# Substitutions in a minibinder against an HTH arsR-type domain-containing protein

The target is an HTH arsR-type domain-containing protein, with this sequence: MEETTVIADMSRIADDLKLLGDRTRLLMLSLLKEREWCVCEFVEIFDISQPAISQHLRKLRSKGIVKEQKRGQWIHYSLNVEDKPHIQAVLQLTPDSSTILAVLNKTQVTVCCELLH

The starting design is an 85-residue minibinder: SPKEEKLARLLKAVQDGLEAQALLEAGELSPEDFREWMNSLALQQRILARRLTAEEGADFVELAEEHGIPEEAYQGVVEEVERSQ

Folding the sequences together gives this model.
């Protein structure tokens, strides 16, 4: 293994972990452990603007950590971490979705995307 | 109450559309983010409006007027309620 390849791998892992060092993104990834979510559902959960949610998702997608799926008229997001054991390890430490939603006082997310299912 | 929650969500979706337009005009929202947000809001408004009865639609108009929302901003909601009856 060349010295340059080792340095590049460590840089990629470090960049991924730095991206997870945002509380909102970490919570988003934790919610994605159990199901797909769309942007409007994340807006309801976190009570922040859709452009702010979309920016978080673009950062995660650009690193290949999440992927998009189109379902009817909505775009849904899911985890894409099968080849990222460093992220898998972090997510094993985060609470489940029911705990997160209860703490945020969002035990019922009933926006539009549920109506299409 | 379930009715009040439906109307509040619909009001927020309409208000967010006005906010998106204001941010675009101020140069504080990119055209791509504006389009994405407006597309999402249009879908939310349509879905929520379809869940309203005619009486609830009239209640929404009163609520929107109380909040100073111009008719052009909620007209599409009224049309969707009427279409879904």
């Amino acid at each position: 293994m060349e010295e340059t390849t080792v340095i590049a791998d460590m840089s990629r892992i470090a960049d991924d972990l730095k991206l997870l060092g945002d509380r909102t993104r970490l919570l988003m990834l934790s919610l994605l452990k159990e199901r797909e979510w769309c942007v409007c559902e994340f807006v309801e959960i976190f009570d922040i603007s859709q452009p702010a949610i979309s920016q978080h998702l673009r950062k995660l997608r650009s690193k290949g950590i999440v992927k998009e799926q189109k379902r009817g008229q909505w775009i849904h997001y899911s985890l894409n971490v099968e080849d990222k054991p460093h992220i898998q390890a972090v997510l094993q430490l985060t609470p489940d979705s029911s705990t997160i939603l209860a703490v945020l006082n969002k035990t019922q997310v009933t926006v539009c995307c549920e109506l299409l299912h | 109450s379930p009715k009040e929650e439906k109307l509040a969500r619909l009001l927020k979706a309409v208000q967010d559309g006005l906010e998106a337009q204001a941010l675009l005009e101020a140069g504080e929202l990119s055209p791509e983010d504006f389009r994405e947000w407006m597309n999402s809001l249009a879908l939310q408004q349509r879905i929520l409006a379809r869940r309203l009865t005619a009486e609830e639609g009239a209640d929404f108009v009163e609520l929107a007027e109380e909040h100073g929302i111009p008719e052009e901003a909620y007209q599409g909601v009224v049309e969707e309620v009427e279409r879904s009856q």

All structures and outcomes here are predictions from a model, plausible but untested by experiment.

1. The first variant changes the binder's second helix, with tyrosine in place of both Glu36 and Ser40 and tryptophan in place of Leu43. Predicted affinity is far lower than for the starting design. In that design, Glu36 hydrogen-bonds to the target's Ser54 and forms a salt bridge with its Arg58, Ser40 hydrogen-bonds to its Gln50, and Leu43 rests against its Gln73 and Trp74. The variant cannot be placed reliably on the target. Lost polar contacts and crowding by the aromatic rings are both plausible causes, but no single substitution can be blamed.

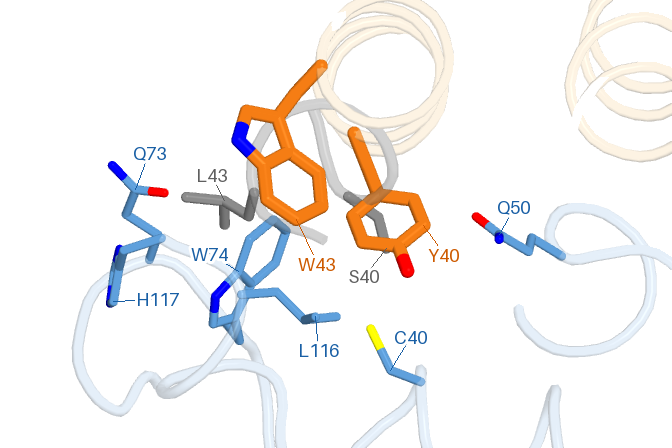
Tyrosine in place of binder Ser40 and tryptophan in place of Leu43, with old side chains gray, new ones orange, and target residues, including Gln50, Gln73 and Trp74, blue. Only one of the repeated predictions is pictured each time, with dashes for its possible hydrogen bonds; the text counts only contacts that most of the models share.

2. With methionine in place of Lys12 in the binder's first helix, predicted affinity falls sharply. Lys12 only grazes the target's Val43 in the starting design, and the model finds no convincing arrangement for the variant. Methionine keeps a long, flexible chain while dropping the charged amine, so the amine may matter, but so faint a contact does not explain so large a loss.

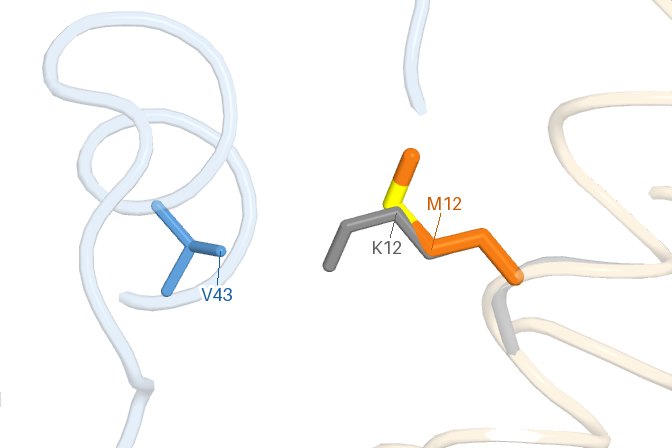
Methionine in place of binder Lys12 beside target Val43, with the variant laid onto the earlier design's pose.

3. This variant has phenylalanine in place of Arg9, alanine in place of Glu36 and leucine in place of Ser40. Its predicted affinity is much lower, and its position on the target is uncertain. The hydrophobic replacements cannot make the salt bridge from Arg9 to target Glu44, the bonds from Glu36 to target Ser54 and Arg58, or the hydrogen bond from Ser40 to target Gln50. Giving these up together probably costs too much, although the share of each is unknown.

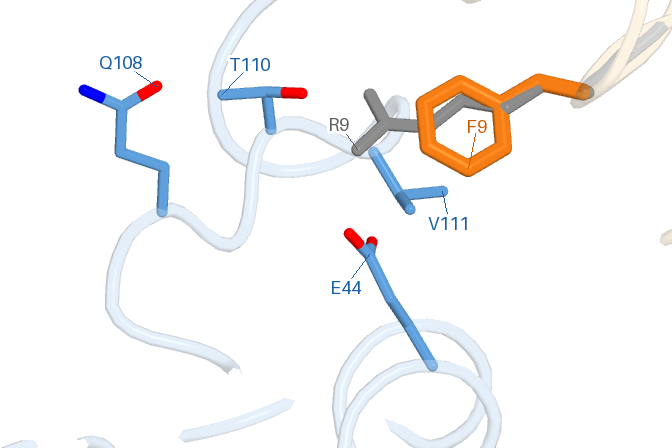
Phenylalanine in place of binder Arg9, overlaid on the earlier design's pose, with target Glu44, Gln108, Thr110 and Val111.

4. Valine in place of Ser40, on its own, lowers predicted affinity greatly. Serine's hydroxyl hydrogen-bonds to the target's Gln50, whereas valine has no polar group, is bulkier and is poorly suited to a helix. There is no trustworthy complex to inspect. Since the variants carrying tyrosine and leucine here also fare badly, the likely requirement is a small side chain that can hydrogen-bond.

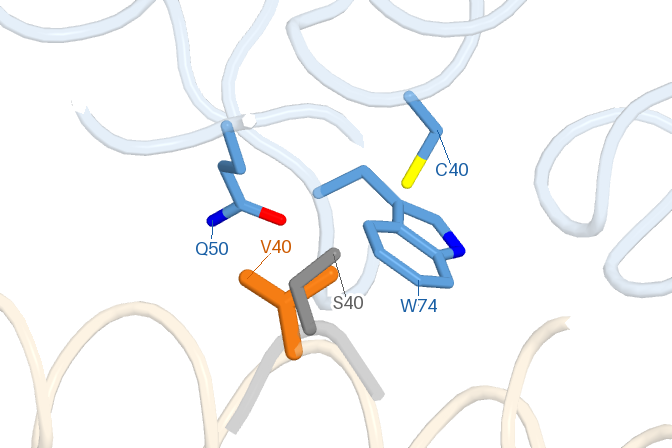
Valine in place of binder Ser40, with target Cys40, Gln50 and Trp74.

5. Aspartate in place of Trp37, in the second helix, gives far higher predicted affinity, and this variant becomes the best design so far. The tryptophan lies against the target's Gln50 and Pro51, while the aspartate hydrogen-bonds to its Ser54 and forms a salt bridge with its Arg58. Those two sit a helical turn apart, offering a hydroxyl and a positive charge that appear well matched to a carboxylate. The binder also shifts. Its Lys12 now hydrogen-bonds to the backbone of target Ile48, and its Asp16 meets target Ser49 and bonds to the backbone of target Gln50. In exchange, binder Leu29 leaves target Pro51 and binder Glu36 loses its bond to target Ser54. Some of the gain probably comes from this reseating of the first helix.

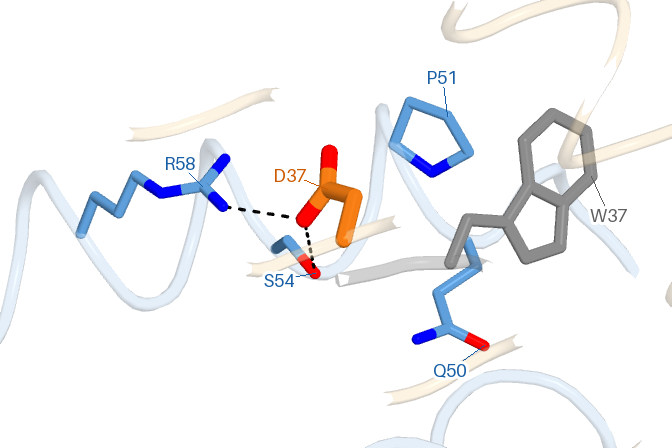
Aspartate in place of binder Trp37, with target Gln50, Pro51, Ser54 and Arg58.

6. Keeping Asp37, the next variant puts glutamate in place of Asp16, asparagine in place of Glu19 and phenylalanine in place of Leu29. Predicted affinity drops steeply. In the best design so far, Asp16 nestles against target Ser49, Gln50 and Pro51, Glu19 hydrogen-bonds to that same serine, and the loop residue Leu29 lightly brushes target Gln55 and Arg58. The variant has no dependable binding geometry. The bond from Asp16 to the target's backbone may not tolerate an extra methylene, but the other substitutions could equally be responsible.

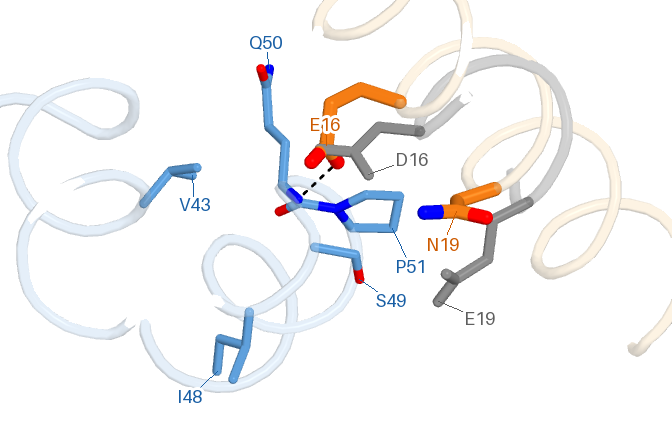
Glutamate in place of binder Asp16 and asparagine in place of Glu19, near target Ser49, Gln50 and Pro51.

7. Histidine in place of Lys12, together with glutamine in place of Glu19, leaves predicted affinity far lower. Lys12 runs along the target's Val43 to reach the backbone of its Ile48, but the shorter histidine makes no lasting contact. Gln19 preserves the hydrogen bond to target Ser49, while binder Ser40 loses its bond to target Gln50. Suspicion falls mainly on position 12, in keeping with the methionine result, though the lost charge at position 19 is not tested separately.

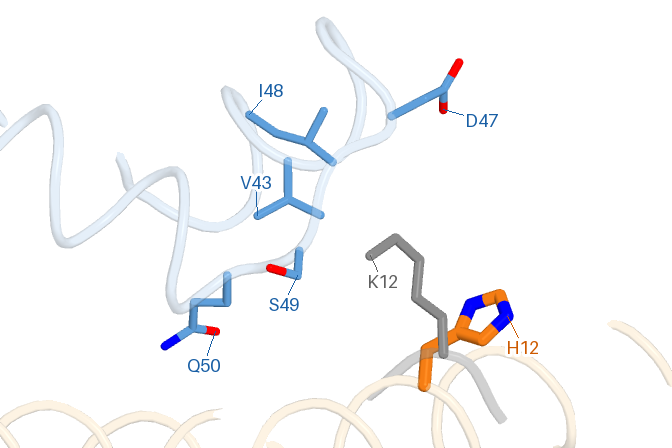
Histidine in place of binder Lys12, with target Val43 and the stretch from Asp47 to Gln50.

8. Here methionine stands in place of Asp37 and tyrosine in place of Leu41. Predicted affinity is much lower than for the best design so far, and the model cannot settle on a complex. Methionine cannot reproduce the aspartate's bonds to target Ser54 and Arg58, and tyrosine may be too large for the spot where Leu41 meets target Gln50. Either substitution, or both, could account for the loss.

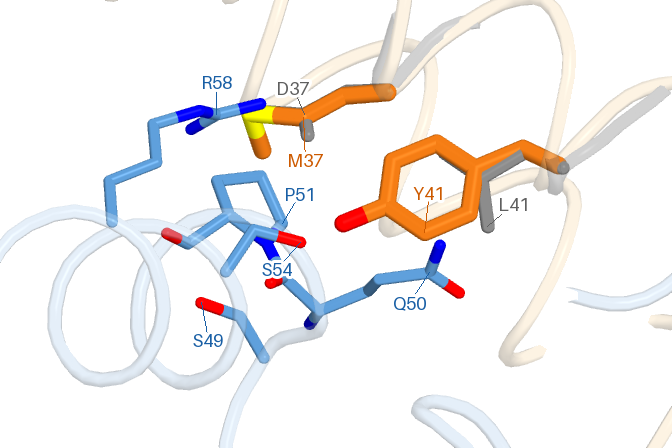
Methionine in place of binder Asp37 and tyrosine in place of Leu41, superimposed on the earlier design's pose near target Gln50, Pro51, Ser54 and Arg58.

9. With proline in place of Arg9 and methionine in place of Leu23, both in the first helix, predicted affinity is essentially unchanged, and neither is kept. The salt bridge to target Glu44 disappears, and the proline only skims target Val111. Met23 makes fuller contact with target Pro51 than the leucine does, joined by binder Glu19 and Ala20. Glu19 now leans on target Ser49 without a hydrogen bond, and binder Glu36 is no longer near the like charge of target Glu68. Gains and losses may cancel, or the Arg9 salt bridge may be worth little.

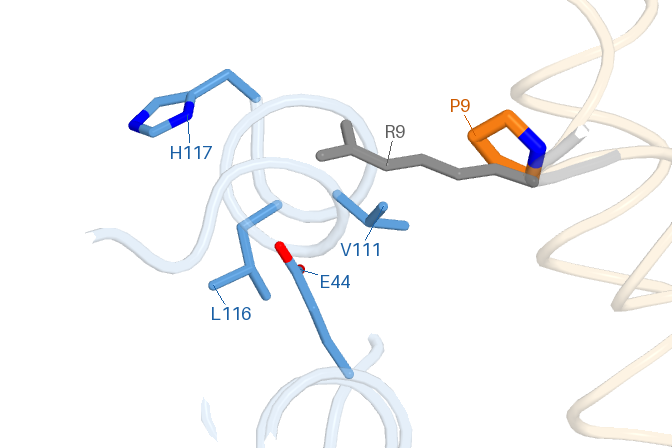
Proline in place of binder Arg9, with target Glu44, Val111, Leu116 and His117.

10. Valine in place of Leu48, in the second helix, lowers predicted affinity. Leucine reaches the target's Leu116, near the end of that chain, whereas valine, a carbon shorter, holds no consistent contact with the target. The simplest reading is that a useful hydrophobic contact is lost with nothing in this design to make up for it.

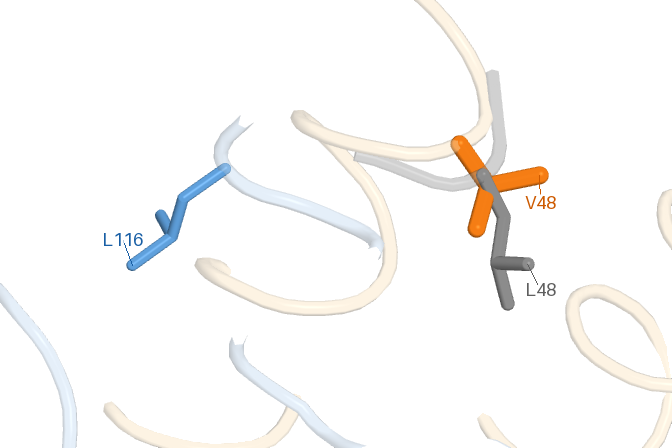
Valine in place of binder Leu48, with target Leu116.

11. Putting valine in place of Glu28 makes no appreciable difference to predicted affinity, so the glutamate stays. This residue lies in the loop between the binder's first two helices, and in either form it has only glancing contact with target Gln55. A side chain at the rim of the interface like this presumably contributes little, whether charged or hydrophobic.

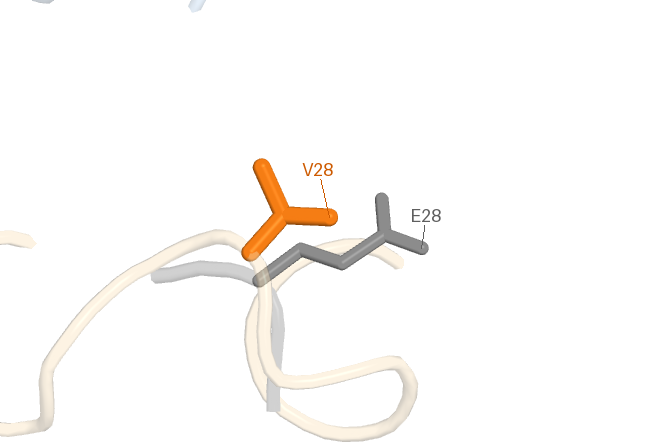
Valine in place of binder Glu28, with no target residue near enough to be drawn.

12. A variant with leucine in place of Asp37 has lower predicted affinity. Leucine settles against target Gln50 and Pro51, as the original tryptophan does, and gives up the bonds to target Ser54 and Arg58. That arginine also loses its salt bridge with binder Glu36 and its hydrogen bond to the backbone of binder Asp33. New contacts, from binder Glu19 to target Pro51 and from the backbone of binder Glu28 to target Gln55, evidently do not compensate. Asp37 seems to organize the acidic cluster around the arginine in a way that hydrophobic residues cannot.

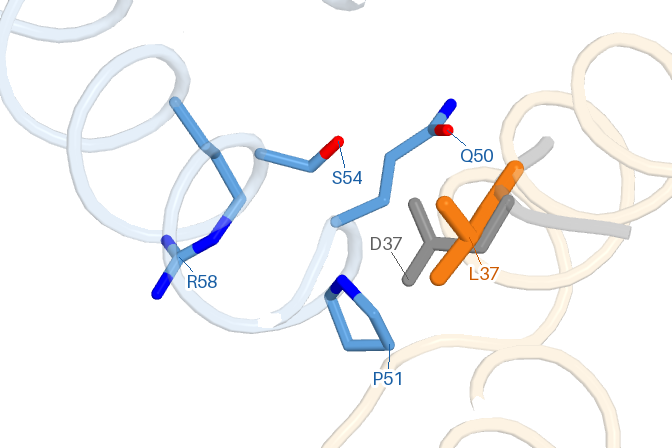
Leucine in place of binder Asp37, with target Gln50, Pro51, Ser54 and Arg58.

13. Tyrosine in place of Arg9 and glutamine in place of Leu43 together raise predicted affinity, and both are carried forward. Position 9 trades its salt bridge with target Glu44 for a ring lying against target Val111, Cys112, Leu115 and Leu116, a hydrophobic patch that should suit an aromatic side chain. Gln43 keeps the leucine's contact with target Trp74 and adds a hydrogen bond to target Gln73. Binder Gln44 and Leu48 gain contact with target Leu116 and Leu115, respectively, although binder Glu5 comes near the like charge of target Glu114. Both substitutions look useful, and their effects cannot be separated.

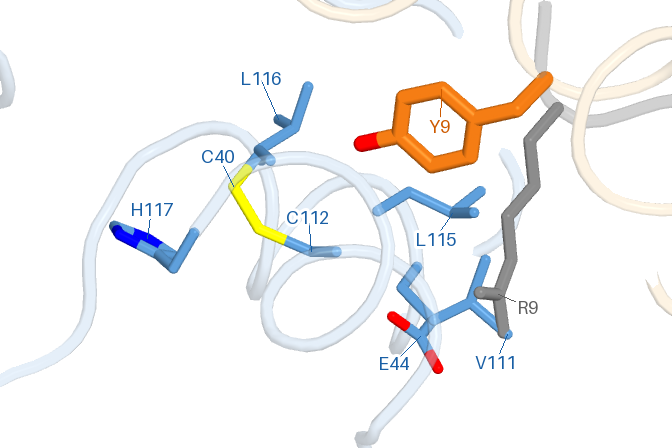
Tyrosine in place of binder Arg9, with target residues including Glu44, Val111, Cys112, Leu115 and Leu116.

14. With asparagine in place of Leu41, predicted affinity is far lower. Leucine sits against the target's Gln50, which the polar asparagine scarcely reaches. The effect also spreads: binder Tyr9 loses target Cys112 and Leu115, and binder Glu5 parts from target Glu114, while binder Glu19 and Leu23 close on target Pro51. This suggests that Leu41 helps to seat the binder so that its first helix can reach the hydrophobic patch.

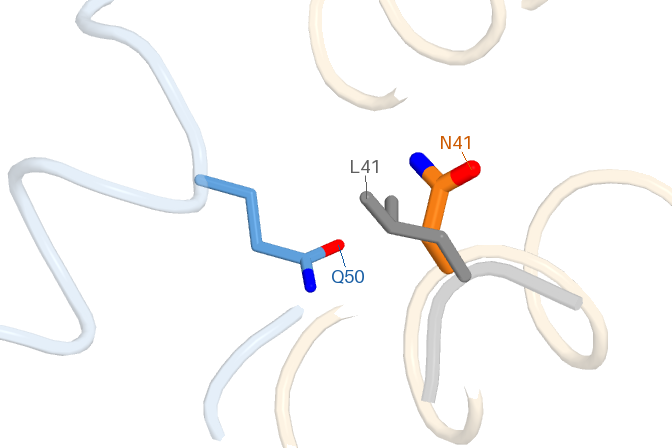
Asparagine in place of binder Leu41, with target Gln50.

15. This variant combines phenylalanine in place of Tyr9, valine in place of Leu48 and lysine in place of Arg51. Predicted affinity is higher, making it the best design so far. Phe9 retains target Leu115 and Leu116 but not Val111 and Cys112, and Val48 only grazes the leucines that Leu48 contacts. Lys51 lies against target Leu115, where the arginine hydrogen-bonds to the backbone of target Glu114 and Leu115. These sparser contacts do not explain the gain. Valine alone at position 48 is unfavorable in variant 10, so either the other substitutions outweigh it or it behaves differently in this setting.

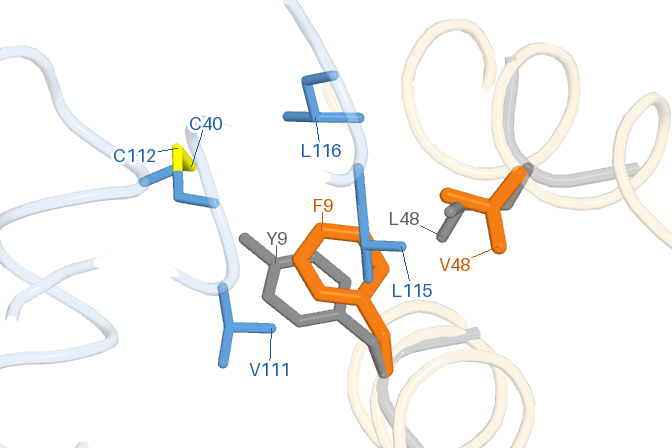
Phenylalanine in place of binder Tyr9 and valine in place of Leu48, near target Val111, Cys112, Leu115 and Leu116.

16. Methionine in place of Lys6, threonine in place of Asp16 and tyrosine in place of Gln43 give much lower predicted affinity, with no reliable placement on the target. Lys6 has only marginal contact with target Leu115, so the other positions seem to have more to lose. Asp16 bonds to the backbone of target Gln50 at the start of a helix, where a negative charge is generally favorable, and Gln43 bonds to target Gln73 while resting on Trp74. Both variants that replace Asp16 fare badly, though neither isolates it.

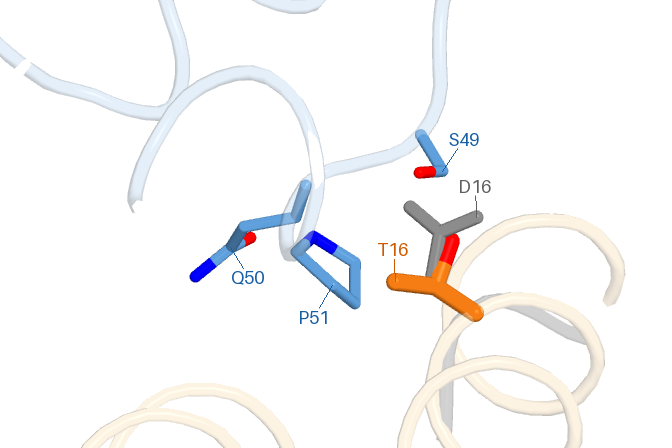
Threonine in place of binder Asp16, laid onto the earlier design's pose, with target Ser49, Gln50 and Pro51.

The best design overall is variant 15, with far higher predicted affinity than the starting design. It differs from the start by carrying Phe9, Asp37, Gln43, Val48 and Lys51: SPKEEKLAFLLKAVQDGLEAQALLEAGELSPEDFREDMNSLAQQQRIVARKLTAEEGADFVELAEEHGIPEEAYQGVVEEVERSQ

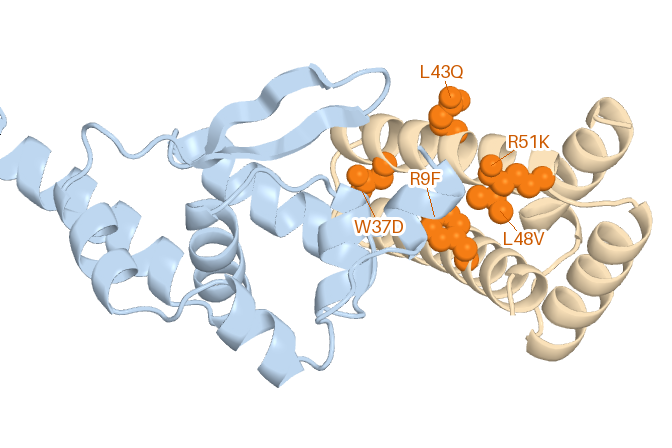
The whole final complex, with the target pale blue, the binder pale orange and the side chains that differ from the start as orange spheres.

Against this target, the predictions favor a largely polar interface along its Ile48 to Arg58, with hydrophobic contact near its C-terminus. The clearest preference is for aspartate at binder position 37, which engages target Ser54 and joins binder Asp33 and Glu36 around target Arg58. Target Gln50 is best met by a small hydrogen-bonding residue at binder position 40 and a leucine at 41. From the binder's first helix, the long Lys12 and short Asp16 bond to the target's backbone, and Glu19 bonds to its Ser49.

Toward the target's Leu115 and Leu116, the predictions favor an aromatic ring at binder position 9, supported by Gln44, Ile47 and Lys51. They also favor glutamine at 43 beside target Gln73 and Trp74, although both preferences rest on combined substitutions. The choices to avoid are hydrophobic residues at binder positions 37 and 40, asparagine at 41, a shorter side chain at 48 without other changes and, less certainly, replacement of Lys12 or Asp16.